# Substitutions in a nanobody directed at a Moritella viscosa protein

The target is a phage tail assembly chaperone-like domain-containing protein from Moritella viscosa, and the sequence used may be a single domain of it. The site is a helical surface mixing hydrophobic and charged side chains.

Target sequence: MQENNTNSELGYLDAEMANETKWSTVRVIRDAKLKATDWLVIKYMGSGESLPDAWKQYRSTLRDIPQSGVEPDAIVWPLKPAIS

Starting binder, a 125-residue nanobody: EVQLVESGGGLVQPGGSLRLSCAASGVENQQKPPGWFRQAPGKGREFVATHVNYKEDYRTNYADSVKGRFTISRDNAGNSVYLQMNSLRAEDTAVYYCLFPVIFRTFHHNNETYWGQGTQVTVSS

None of these binders has been made or assayed; all structures and effects on binding are computed. Numbering is sequential along each chain and follows no antibody scheme.

In the starting model, binder framework residues Phe37, Arg45, Phe47, Asn61 and Trp115 together cover target Trp39, Lys43 and Gly46. The binder's CDR2 meets target Lys35, Asp38, Trp39 and Ile42, and its CDR3 reaches target Met45. Each step alters the binder and is compared with the reference, the best design up to that point.

## 1. Positions 56 and 111

Tyrosine in place of Glu56 (CDR2), with phenylalanine in place of Asn111 (CDR3), is predicted to be severely damaging. Neither original residue touches the target consistently, yet the variant has no reliable binding pose. The contacts do not explain this.

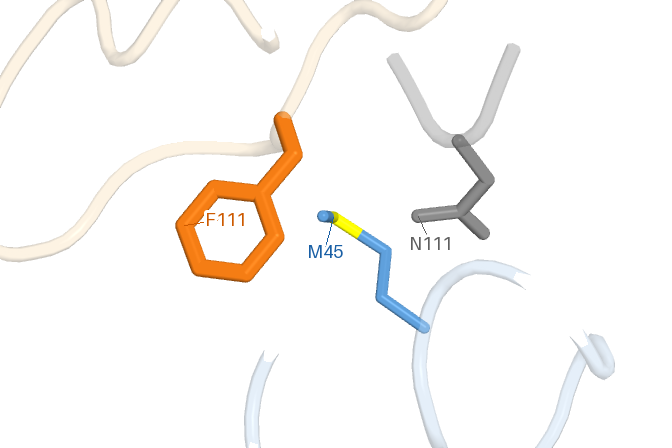
Phenylalanine in place of Asn111, overlaid on the earlier pose near target Met45, with the old side chain gray, the new one orange and the target blue. Here and below, any dashes link polar atoms that lie close in one sampled model; the text goes by what most predictions agree on, which may be fewer bonds.

## 2. Position 99

Histidine in place of Leu99 (CDR3) is also predicted to be severely damaging. The leucine only grazes target Ile42 and Gly46, but with histidine the binder cannot be placed with confidence. A polar ring may fit poorly beside this nonpolar patch.

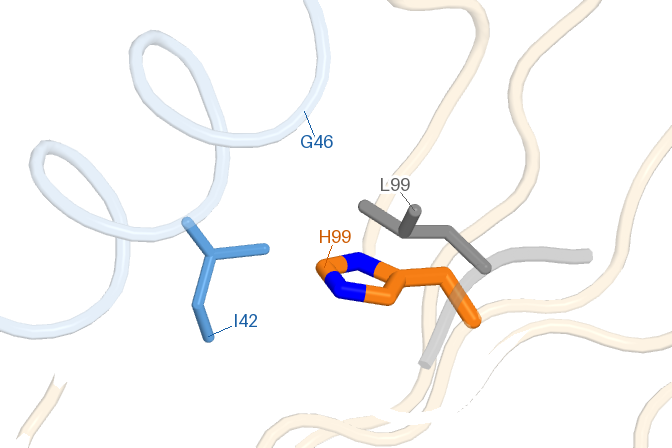
Histidine in place of Leu99, with target Ile42 and Gly46.

## 3. Positions 33 and 107

Isoleucine in place of Pro33 (CDR1) and proline in place of Phe107 (CDR3) are together predicted to be highly damaging. Neither position has a stable target contact in the reference, and the variant yields no dependable complex. Removing one proline and adding another could alter loop shape.

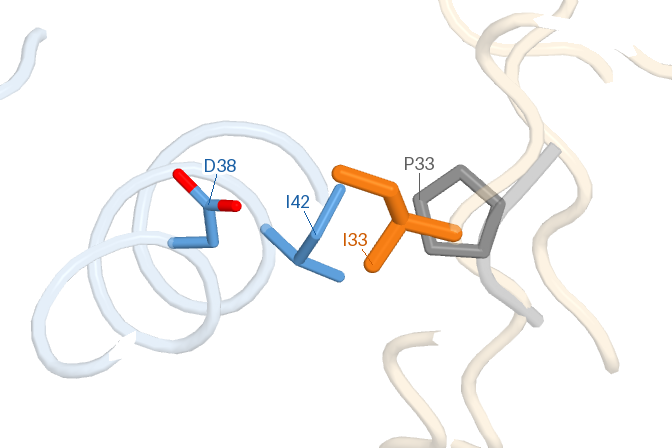
Isoleucine in place of Pro33, with target Asp38 and Ile42.

## 4. Positions 54 and 101

With threonine in place of Tyr54 (CDR2) and leucine in place of Pro101, the predicted effect is severely damaging. The tyrosine lies against target Lys35 and hydrogen-bonds to target Asp38, while the proline rests on target Met45. No credible pose remains, and either substitution could be responsible.

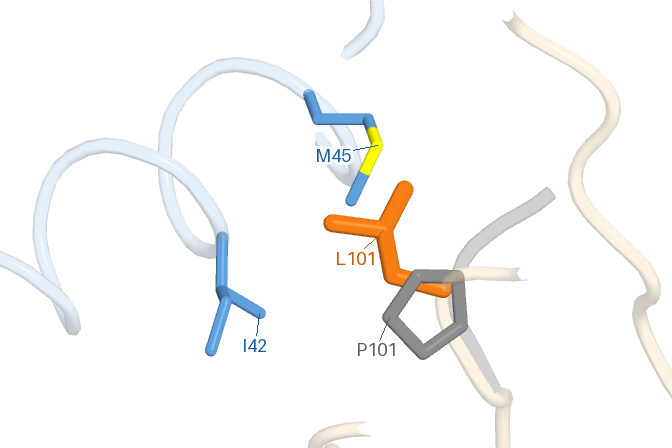
Leucine in place of Pro101, overlaid on the earlier pose with target Ile42 and Met45.

## 5. Positions 50 and 54

Valine in place of Thr50 (CDR2), combined with asparagine in place of Tyr54, is predicted to be highly damaging. The threonine sits against target Trp39 and Ile42. Valine keeps its shape without the hydroxyl, while asparagine lacks the tyrosine's reach. The pose becomes uncertain, and the two effects cannot be separated.

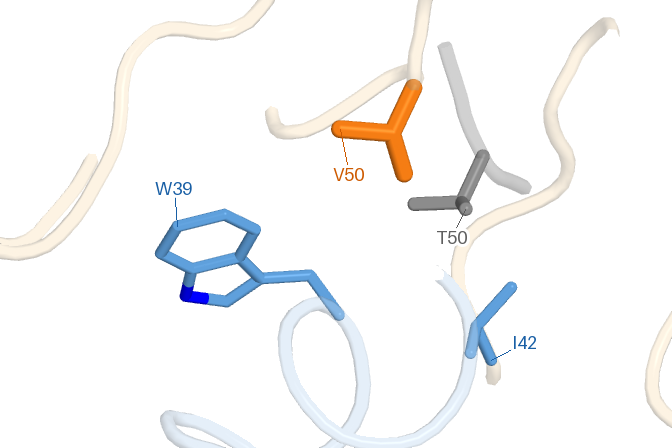
Valine in place of Thr50, with target Trp39 and Ile42.

## 6. Position 59

Leucine in place of the binder's Arg59 (CDR2) is predicted to be damaging. The arginine lies along target Lys35, whereas leucine contacts target Ala36, and binder Val52 now meets the lysine. Binder Tyr54 loses its hydrogen bond to target Asp38, and binder Asp57 its salt bridge to target Lys35. The added packing apparently fails to offset these polar losses.

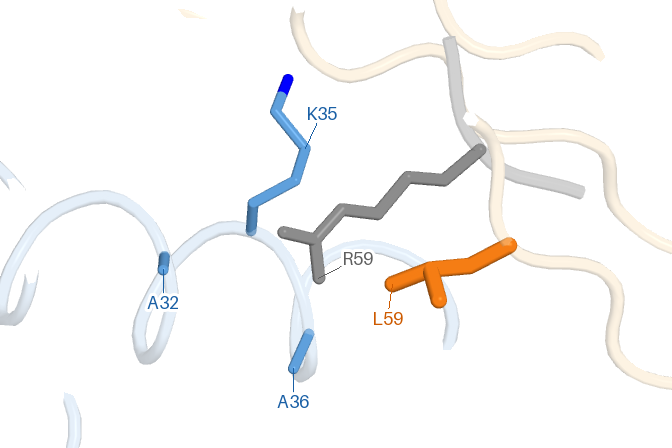
Leucine in place of binder Arg59, with target Ala32, Lys35 and Ala36.

## 7. Positions 33 and 54

Tryptophan in place of Pro33, with arginine in place of Tyr54, is predicted to be severely damaging. No convincing complex forms. The tryptophan adds bulk where there was no regular contact, and the arginine puts positive charge where tyrosine met target Lys35; either might interfere.

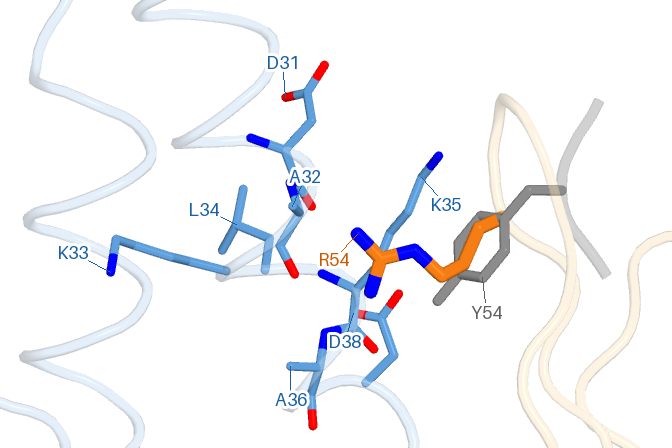
Arginine in place of Tyr54, overlaid on the earlier pose with target residues including Lys35 and Asp38.

## 8. Positions 50 and 52

Glycine in place of Thr50 and leucine in place of Val52 (CDR2) are jointly predicted to be highly damaging. Glycine removes the side chain facing target Trp39 and Ile42, while leucine enlarges one that brushes target Asp38 and Ile42. This redistribution of bulk leaves no trustworthy pose.

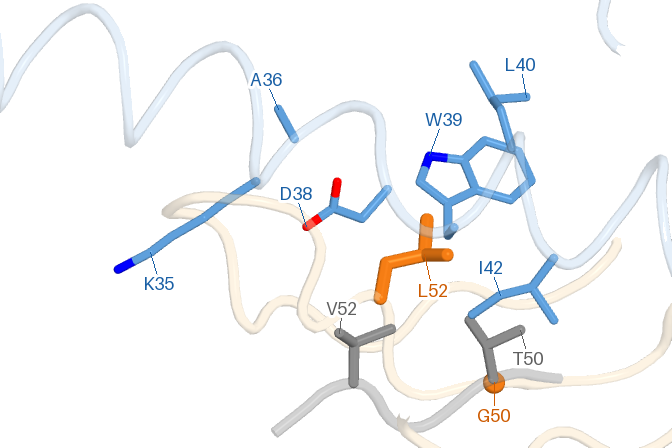
Glycine in place of Thr50 and leucine in place of Val52, overlaid on the earlier pose with target residues including Asp38, Trp39 and Ile42.

## 9. Position 33

On its own, leucine in place of Pro33 is predicted to be damaging. It packs against target Ile42, where proline made no lasting contact, so the contacts do not account for the decline. Losing proline's backbone constraint may carry a cost in this pose.

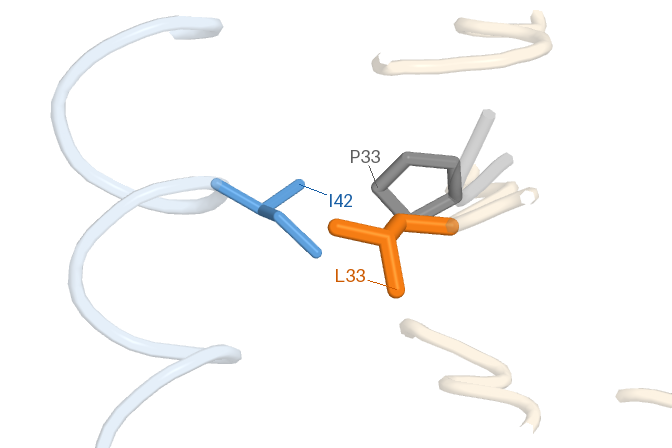
Leucine in place of Pro33, with target Ile42.

## 10. Position 54

Aspartate in place of Tyr54 is predicted to be severely damaging, and the binder's placement becomes unreliable. Aspartate lacks the ring that lay against target Lys35 and brings negative charge near target Asp38. Every variant without this tyrosine has fared badly, suggesting that the starting pose relies on it, although only this step isolates the position.

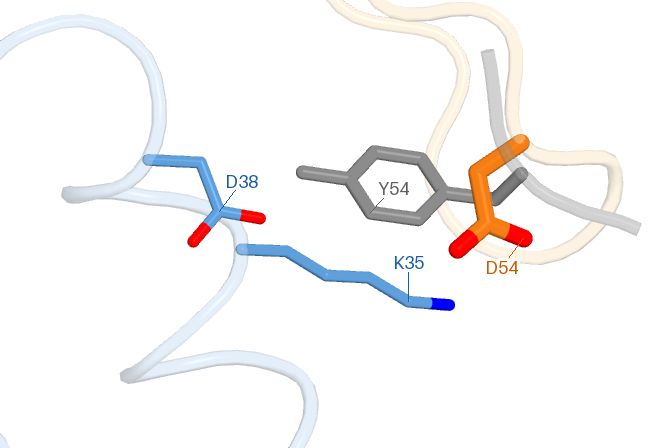
Aspartate in place of Tyr54, overlaid on the earlier pose with target Lys35 and Asp38.

## 11. Position 99

For alanine in place of Leu99, the prediction is highly damaging, with no well-defined complex. Since both histidine and a small nonpolar residue do poorly, leucine's hydrophobic bulk probably matters more than its light contact with target Ile42 and Gly46 suggests.

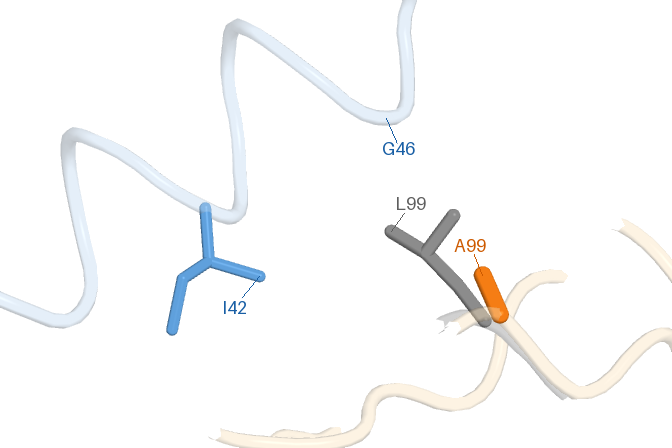
Alanine in place of Leu99, overlaid on the earlier pose with target Ile42 and Gly46.

## 12. Positions 54 and 57

Phenylalanine in place of Tyr54, with leucine in place of Asp57 (CDR2), is predicted to be severely damaging. These side chains can form neither the hydrogen bond to target Asp38 nor the salt bridge to target Lys35, and no reliable pose emerges. Keeping an aromatic ring is not enough in this combination.

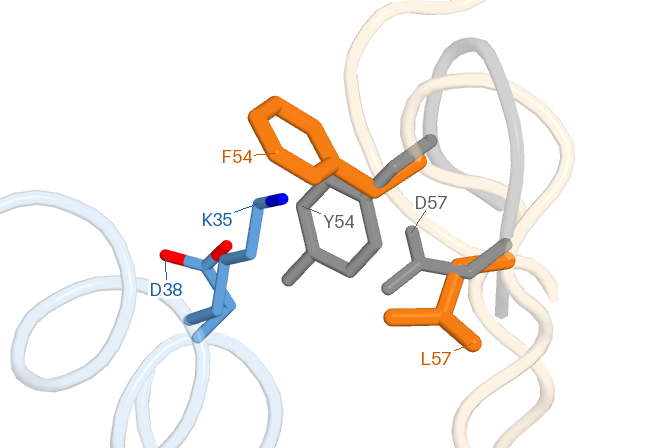
Phenylalanine in place of Tyr54 and leucine in place of Asp57, overlaid on the earlier pose with target Lys35 and Asp38.

## 13. Position 101

Alanine in place of Pro101 is predicted to be advantageous, and this variant becomes the reference. The pose shifts: proline contacted target Met45, whereas alanine sits against target Ile42. In CDR3, Ile103 now meets target Val41, while Arg105 lies along target Leu34 and forms a salt bridge with target Asp38.

In exchange, binder Tyr54 loses its hydrogen bond to target Asp38, and binder Asp57 and Arg59 release target Lys35. A small residue without proline's ring plausibly lets CDR3 settle onto the helix and take over from these CDR2 contacts.

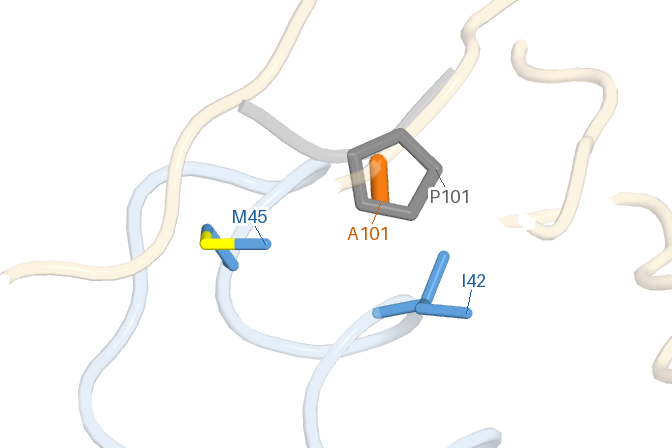
Alanine in place of Pro101, with the old binder overlaid on the new pose beside target Ile42 and Met45.

## 14. Position 111

Phenylalanine in place of Asn111, this time alone, is predicted to be severely damaging. In the shifted pose the asparagine contacts target Met45. Phenylalanine keeps that contact and adds target Val41, so lost packing does not explain the result.

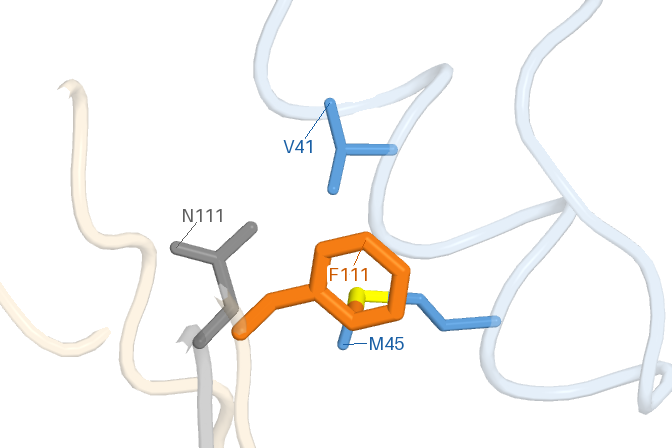
Phenylalanine in place of Asn111, with target Val41 and Met45.

## 15. Position 111

Serine in place of Asn111 is predicted to be damaging, though less so than phenylalanine. It still touches target Met45, and binder Arg105 gains a backbone hydrogen bond with target Arg63. Again, the contacts give no clear cause.

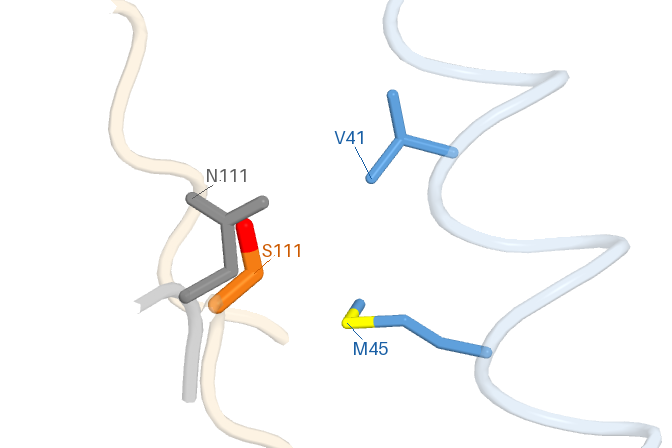
Serine in place of Asn111, with target Val41 and Met45.

## 16. Position 111

Aspartate in place of Asn111 is predicted to be highly damaging. Contact with target Met45 persists, but binder Phe47 separates from target Trp39. Larger, smaller and charged replacements all do worse, which suggests that asparagine's neutral amide suits this position, perhaps by supporting the loop.

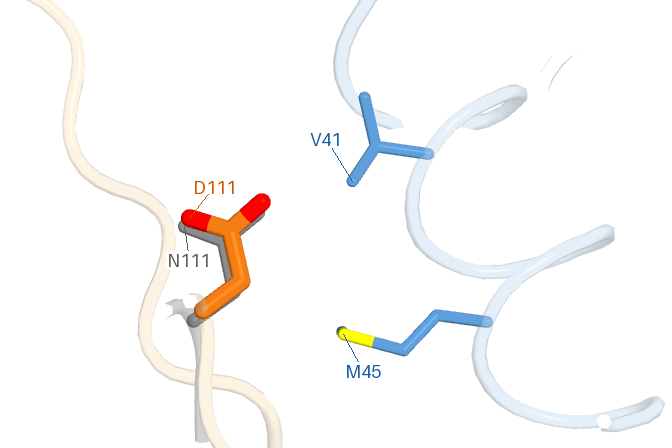
Aspartate in place of Asn111, with target Val41 and Met45.

## 17. Position 99

Glutamate in place of Leu99 is predicted to be severely damaging. The leucine still only skims target Ile42 and Gly46, yet the variant lacks a credible pose. As with histidine and alanine, the likely cost is the loss of a sizeable hydrophobic side chain.

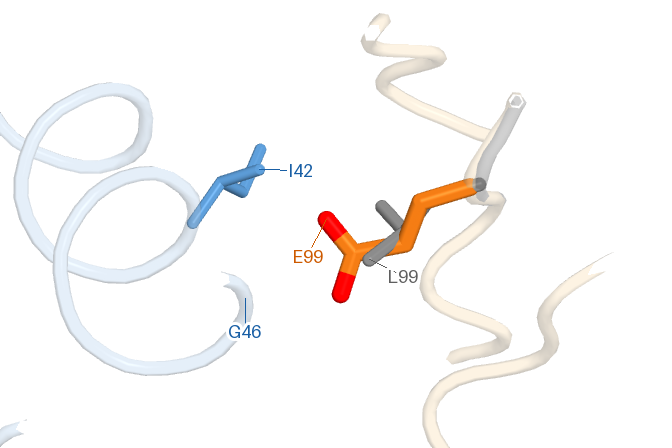
Glutamate in place of Leu99, overlaid on the earlier pose with target Ile42 and Gly46.

## 18. Positions 33 and 107

Isoleucine in place of Pro33 and proline in place of Phe107, the pair from step 3, are now predicted to be advantageous and join Ala101 in the reference. In this pose Pro33 already contacts target Ile42, and isoleucine extends the packing to target Asp38. Proline retains the phenylalanine's contact with target Arg63.

Neither substitution can be credited alone. The backgrounds of the two steps differ only at position 101, so the benefit depends on Ala101, probably because the shifted pose brings both positions against the target.

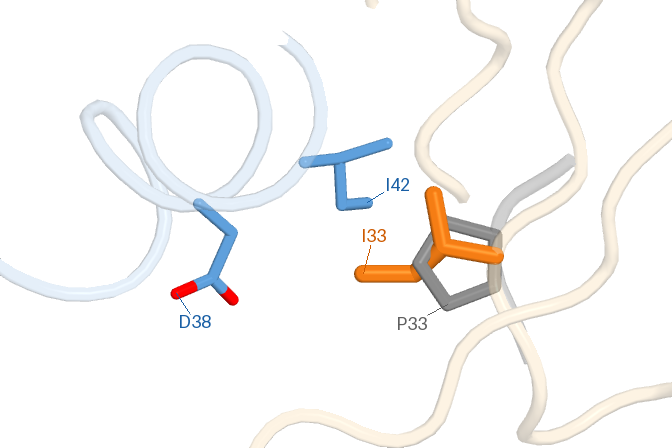
Isoleucine in place of Pro33, with target Asp38 and Ile42.

## 19. Positions 108 and 111

Threonine in place of His108 (CDR3), with phenylalanine in place of Asn111, is predicted to be damaging. Histidine has no persistent contact, and threonine only brushes target Arg59 and Arg63. Position 111 trades target Met45 for target Asp38 and Val41.

Binder Tyr54 regains its hydrogen bond to target Asp38, and binder Arg59 meets target Ala36. However, binder Thr50 leaves target Trp39 and Ile42, and binder Arg45 loses a backbone hydrogen bond with target Ser47. These losses may outweigh the gains.

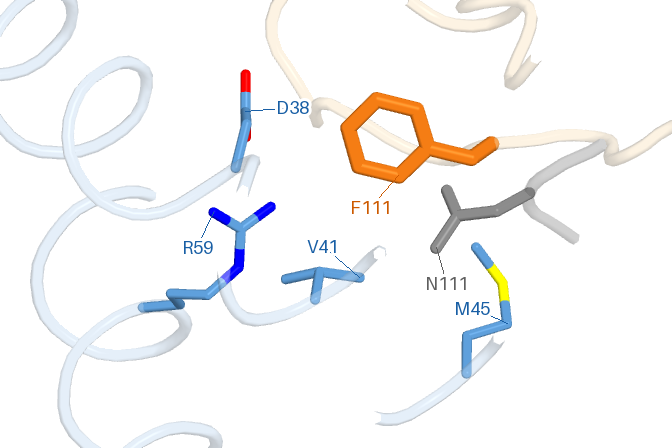
Phenylalanine in place of Asn111, with target Asp38, Val41, Met45 and Arg59.

## The resulting design

The best design is that of step 18, carrying Ile33, Ala101 and Pro107. It is predicted to be a large improvement on the start, with moderate confidence in the modelled interface.

Final sequence: EVQLVESGGGLVQPGGSLRLSCAASGVENQQKIPGWFRQAPGKGREFVATHVNYKEDYRTNYADSVKGRFTISRDNAGNSVYLQMNSLRAEDTAVYYCLFAVIFRTPHHNNETYWGQGTQVTVSS

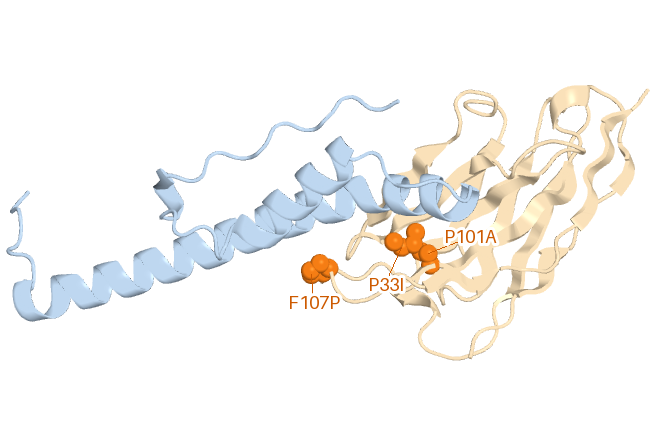
The final complex, with the target pale blue, the binder pale orange and the side chains that differ from the start as orange spheres.

## What the target wants from a binder

The predictions favor largely nonpolar cover for target Ile42, supplied by binder Ile33, Phe37, Thr50, Ala101 and Ile103. They retain aromatic framework residues, with Phe47 against target Trp39 and Lys43 and Trp115 over target Gly46. Around this center, binder Arg105 supplies a positive charge for target Asp38, though it also lies near the like-charged target Arg59. Binder Val52, Asn53 and Tyr54 hold target Lys35, while binder Pro107 meets target Arg63.

The preferred side chains are a small alanine at binder position 101, hydrophobic leucine at 99, neutral asparagine at 111 beside target Met45, and, at least in the starting pose, tyrosine at 54 and arginine at 59. Isoleucine at 33 and proline at 107 are favored as a pair once Ala101 is present. The predictions argue against shrinking Leu99 or making it polar, placing acidic residues at 54 or 111, and adding hydrophobic bulk merely to gain a contact.